# Substitutions in a minibinder against a SUKH-3 immunity protein

The target is a SUKH-3 immunity protein from Microlunatus.

Target sequence: MVDLEPTAADLADLVVRMTELAWPTTEDERLVLFDQLGLHDVESPRPDENVPGAERRWFASDLSSGLGGTATMFRGEFLGLGLFAYDEPVEDGERARVGYAAVRELVSRRLGPPVEEWGSAAEPACLWHPGPLMIDLYCFQRQRSGIMIGPDHADRSAAYEELASLTDGG

Starting binder: MKIIAYRFFFYGLEADTQEEADELANEKIDAAYESVREEVDANPNLELVDFADLKKRVYFDPDTGKWYANVEIEVVTEKEE

Modelled complex:
Amino acid sequence: MVDLEPTAADLADLVVRMTELAWPTTEDERLVLFDQLGLHDVESPRPDENVPGAERRWFASDLSSGLGGTATMFRGEFLGLGLFAYDEPVEDGERARVGYAAVRELVSRRLGPPVEEWGSAAEPACLWHPGPLMIDLYCFQRQRSGIMIGPDHADRSAAYEELASLTDGG
Amino acid sequence: MKIIAYRFFFYGLEADTQEEADELANEKIDAAYESVREEVDANPNLELVDFADLKKRVYFDPDTGKWYANVEIEVVTEKEE
């Protein structure tokens, strides 16, 4: 049996709660949301060297010491965040495979089926679009294994991606 | 302990099929990770942590009849001080 830390139920509940709260616009509102969800910044904001007006910070979760992610502000507005879980130092991690399937199922029970799905059997991905948000879920098995799940404000992300495309190629 | 992040953007990767677009994205992810691995290997005070941000979107554009992938990846290291 695969031991998931945090449990897929706890992770799915966290993500679904994000869809049930008013999505913040400002940094002060983001900090209120993070406090409500048991999330806290673990570094000062860093400017994105590639996208003017964007900045990121790493955060941690009270849910698990191994659960963390990155939150992004763009032009003074909160875009969203990504949570990383179920990491293993192997290319074909069982936790990532089992965790992806479980989180997808549990989120889908609350939000309905994903509006899009793609990827291979080993590295699936899906998307939900609840209201103003896009929630991506990825399973990655390259170099290391794990999953990422994170809501972004759809319209703000589109503006960010438009600017980011001008700096393509990294 | 200091966090050092490396961010990569690959936008509008074009292919004829969904599977090809997905593989183009995966190749970029691999290349980004390898690039950071090389930096860590060259600096004994750096330790590779993992992905801090990975967004991979594969989609069909009916106007062009092609598949596309967008990749944003942030790879995180820690520096001992």

All structures and binding outcomes here are computed predictions rather than measurements.

## A to Y at position 5 and R to M at position 57

Set against the starting binder, this variant is predicted to bind far more weakly. A5, in the first strand, only grazes target R46, while R57, in the second, pairs with target E116 and lies against W118. The variant cannot be placed reliably, so crowding by tyrosine and loss of the salt bridge remain conjectures. The starting binder remains the working design.

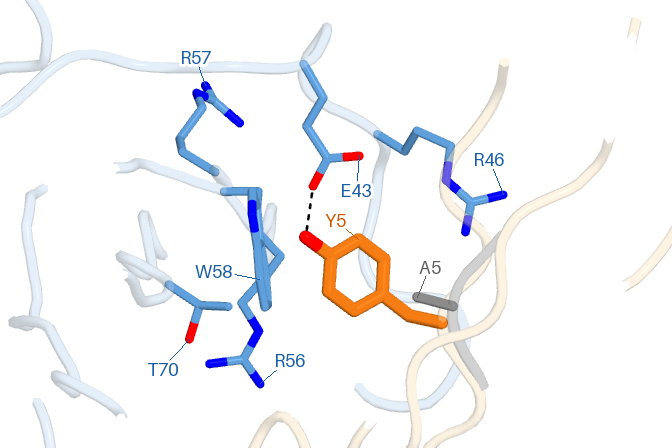
A to Y at position 5 near target R46 and W58, with the old side chain gray, the new orange and target residues blue. Each close-up shows one of several predicted models, with close polar atoms joined by dashes; a bond that most other predictions lack is treated as absent in the text.

## R to E at position 7 and A to M at position 52

Carrying these substitutions, the binder is expected to bind much like the working design. In the first strand, E7 trades a salt bridge with target D48 for one with R46, but sits near the like charges of D48 and E49. In the second, M52 gives up alanine's contact with target W58. Neither is kept.

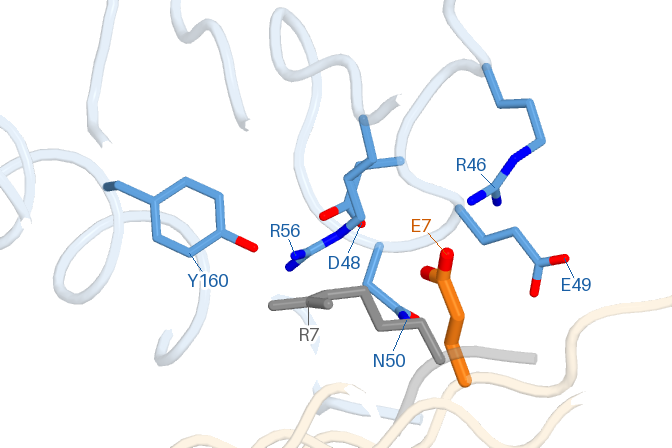
R to E at position 7 near target R46, D48 and E49.

## F to T at position 9 and D to H at position 53

This pair yields a large predicted improvement. In the first strand, F9 rests against target N50, V51, Y160 and A164, whereas the smaller T9 hydrogen-bonds to D168. In the second, H53 replaces a salt bridge to target R56 with hydrogen bonds to R56 and T70. The binder shifts, bringing I3 and A5 against target P45. Better seating may explain the gain, though neither substitution is isolated. Both enter the working design.

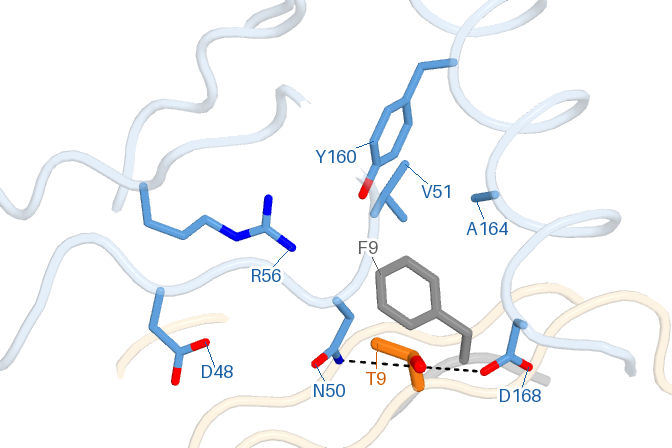
F to T at position 9 near target N50, Y160 and D168.

## A to F at position 5 and N to D at position 26

All told, this variant binds far more weakly in the model. F5 leaves target P45 for R46 and W58, and D26, in the helix, forms a salt bridge with target R142. The binder moves, and I3 also loses P45. As with tyrosine, a ring at position 5 may be too bulky. The pair is discarded.

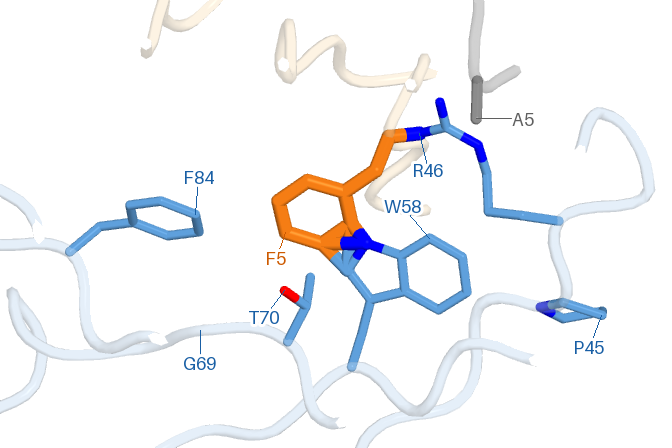
A to F at position 5 near target P45, R46 and W58.

## T to Y at position 9 and K to S at position 55

Versus the working design, predicted binding is worse. Y9 exchanges the hydrogen bond to target D168 for one to D48. In the second strand, K55 reaches target L81, M148 and D152, but the short, uncharged S55 holds no lasting contact. Losing that reach, or restoring a ring at position 9, could be responsible. Neither is retained.

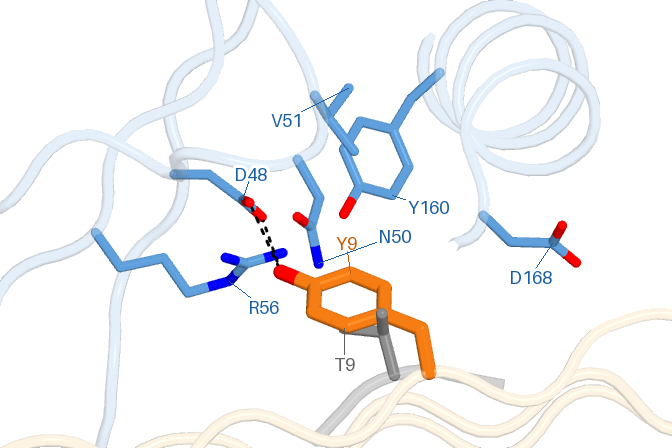
T to Y at position 9 near target D48, N50 and D168.

## I to K at position 3 and A to V at position 52

The variant's computed binding is about level with the working design's. K3, in the first strand, loses isoleucine's nonpolar contact with target P45, while V52 adds F84 to W58 as the pose shifts. These effects may cancel, and the working design stands.

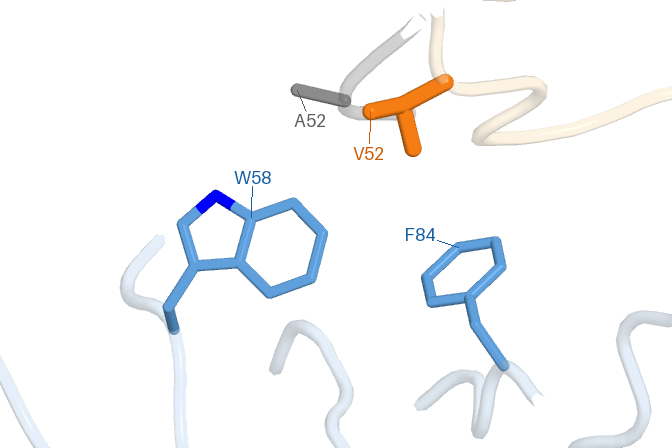
A to V at position 52 near target W58 and F84, with the old binder overlaid on the new pose.

## R to Y at position 7 and F to A at position 8

Carrying these substitutions, the binder is predicted to bind worse. Y7 lies against target E49 but cannot keep arginine's salt bridge to D48, and binder I3 and A5 leave target P45. Position 8 has no persistent target contact in either form, so any effect there is probably indirect. Both are dropped.

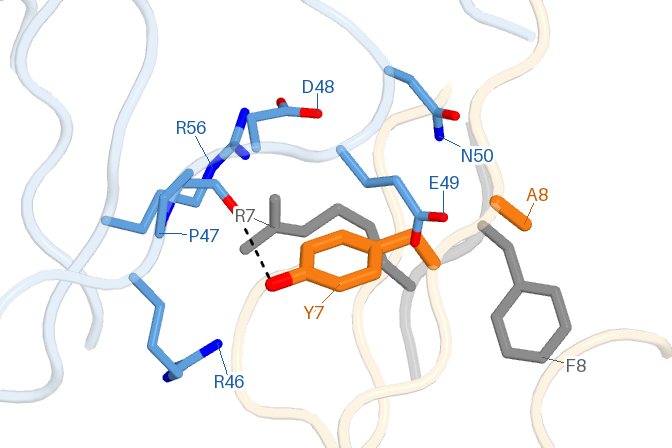
R to Y at position 7 and F to A at position 8 near target D48, E49 and N50.

## A to V at position 5 and A to N at position 52

This pair gives a predicted improvement. V5 keeps target P45 and adds W58, suggesting that a modest nonpolar side chain suits this patch. N52 moves from target W58 to F84. In the shifted pose, binder R7 pairs with target E49 instead of D48, and T9 releases D168. The credit cannot be divided, and both substitutions are carried forward.

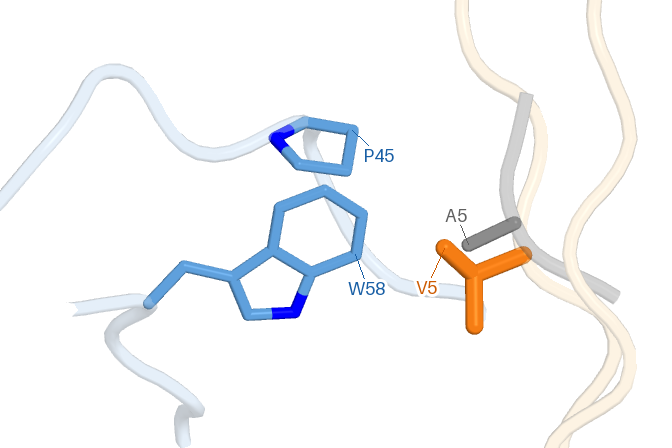
A to V at position 5 beside target P45 and W58.

## Y to W at position 33 and K to L at position 56

Overall, this variant is expected to bind more weakly. W33, in the helix, touches target Q143 as tyrosine does. L56, in the second strand, lies against target Y138 but loses lysine's backbone hydrogen bond to it and the salt bridge to E123, the likelier source of the decline. Neither is adopted.

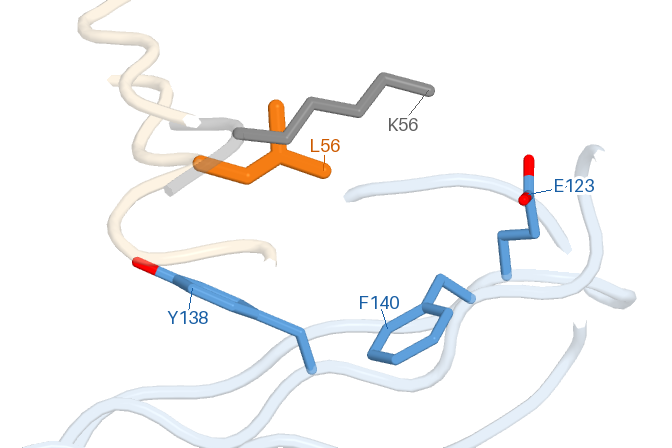
K to L at position 56 near target E123 and Y138.

## R to P at position 7 and V to P at position 58

Versus the working design, modelled binding is about equal. P7 forfeits arginine's contacts with target E49, N50 and R56, while P58, in the second strand, stays against target W118. The binder repositions and its Q18 meets target E116 and W118, perhaps compensating. The prolines are not kept.

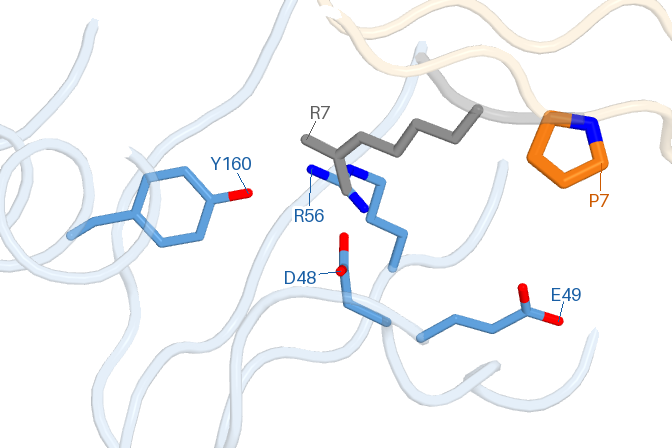
R to P at position 7 near target E49 and R56.

## Y to M at position 11 and K to L at position 56

Set against the working design, this variant has far inferior predicted binding. M11, in the first strand, preserves contact with the target helix at E161 and A164 and adds S165. L56 keeps its backbone hydrogen bonds but again lacks the E123 salt bridge. The charge may matter, though the contacts hardly explain so large a drop. Both are set aside.

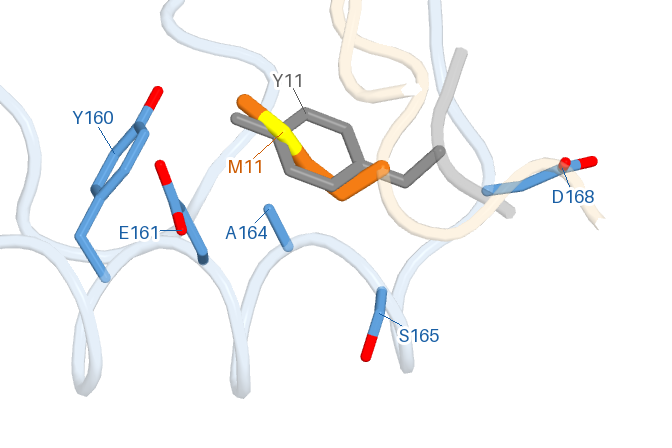
Y to M at position 11 near target E161, A164 and S165.

## Y to M at position 11 and V to I at position 76

With this pair, the binder is predicted to bind much like the working design. M11 touches target A164 and S165, and I76, in the third strand, maintains valine's contact with target W58. Methionine thus seems tolerated, pointing to L56 as the previous variant's main liability. The working design is unchanged.

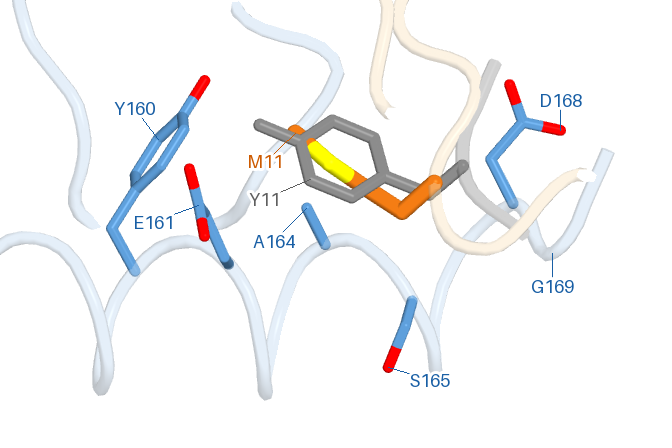
Y to M at position 11 near target A164 and S165.

## R to F at position 7 and L to F at position 54

The computed result is a large regression. F7 rests against target P47, N50 and R56 but loses the salt bridge to E49. F54, in the second strand, contacts target F140 instead of F84, and binder K56 loses target E123. Since P7 is tolerated without the salt bridge, ring bulk at either position may matter more than charge. Neither is retained.

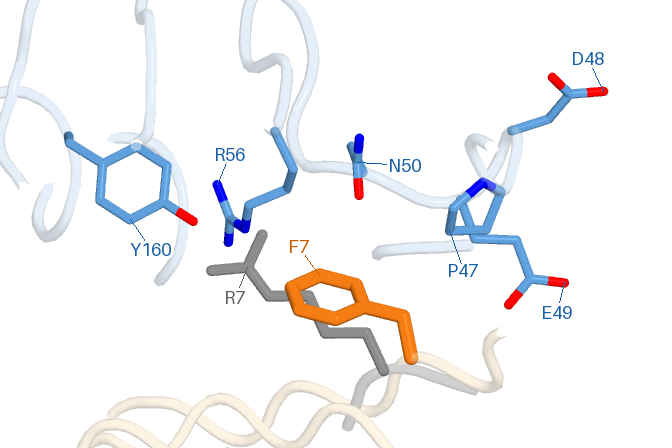
R to F at position 7 near target P47, E49 and R56.

## L to H at position 54 and E to Q at position 74

All told, the variant is predicted to bind far more weakly. H54 leaves target F84 for F140 and R142 and hydrogen-bonds to E123. The pose shifts, with Q74, in the third strand, meeting target F84 while binder N52 loses it. Leucine may fit this aromatic surface better than a ring does, although Q74 could contribute. Both are discarded.

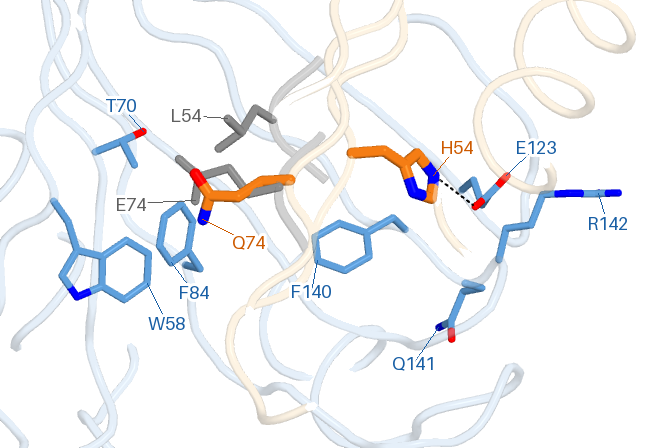
L to H at position 54 and E to Q at position 74 near target F84, E123 and F140, with the old binder overlaid on the new pose.

## I to K at position 3 and N to R at position 52

Versus the working design, this variant is expected to bind worse. K3 abandons target P45 and W58, while R52 leaves F84 for W58 and a backbone hydrogen bond to T70. The binder shifts, and its R7 loses target N50 and R56. Long, charged side chains may suit this nonpolar patch poorly. Neither is kept.

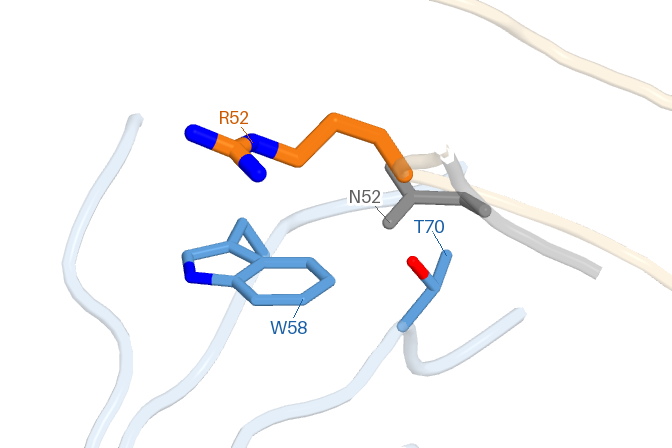
N to R at position 52 near target W58 and T70, with the old binder overlaid on the new pose.

## The final design and what the predictions favor

The best design carries V5, T9, N52 and H53. Its interface is modelled with confidence, and its predicted binding far exceeds that of the start.

Final binder: MKIIVYRFTFYGLEADTQEEADELANEKIDAAYESVREEVDANPNLELVDFNHLKKRVYFDPDTGKWYANVEIEVVTEKEE

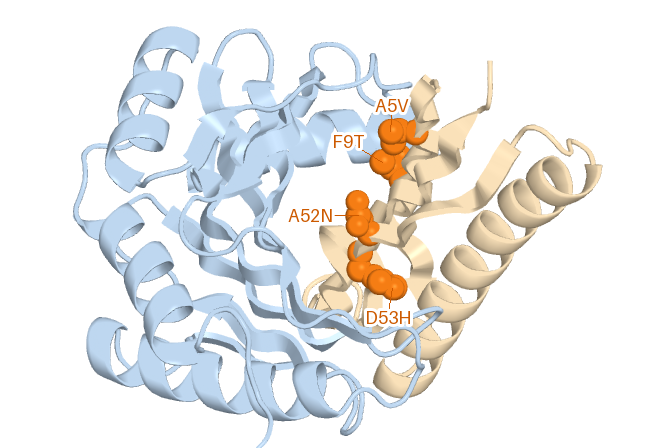
The final complex, with the target pale blue, the binder pale orange and substituted side chains as orange spheres.

The predictions favor aliphatic side chains at binder positions 3, 5 and 76 against target P45 and W58, with compact N52 and L54 against F84. They also favor small, polar T9 together with H53, which ends up against target F140 and the R142 backbone. Along the second strand, K55, K56 and R57 supply positive charges for target E161, E123 and E116, and K56 adds backbone hydrogen bonds to W118 and Y138. R7 complements target E49 but appears replaceable, as does Y11.

The predictions disfavor rings at positions 5, 7, 9 and 54, and leucine at position 56. Because every substitution comes paired with another, these preferences remain inferences.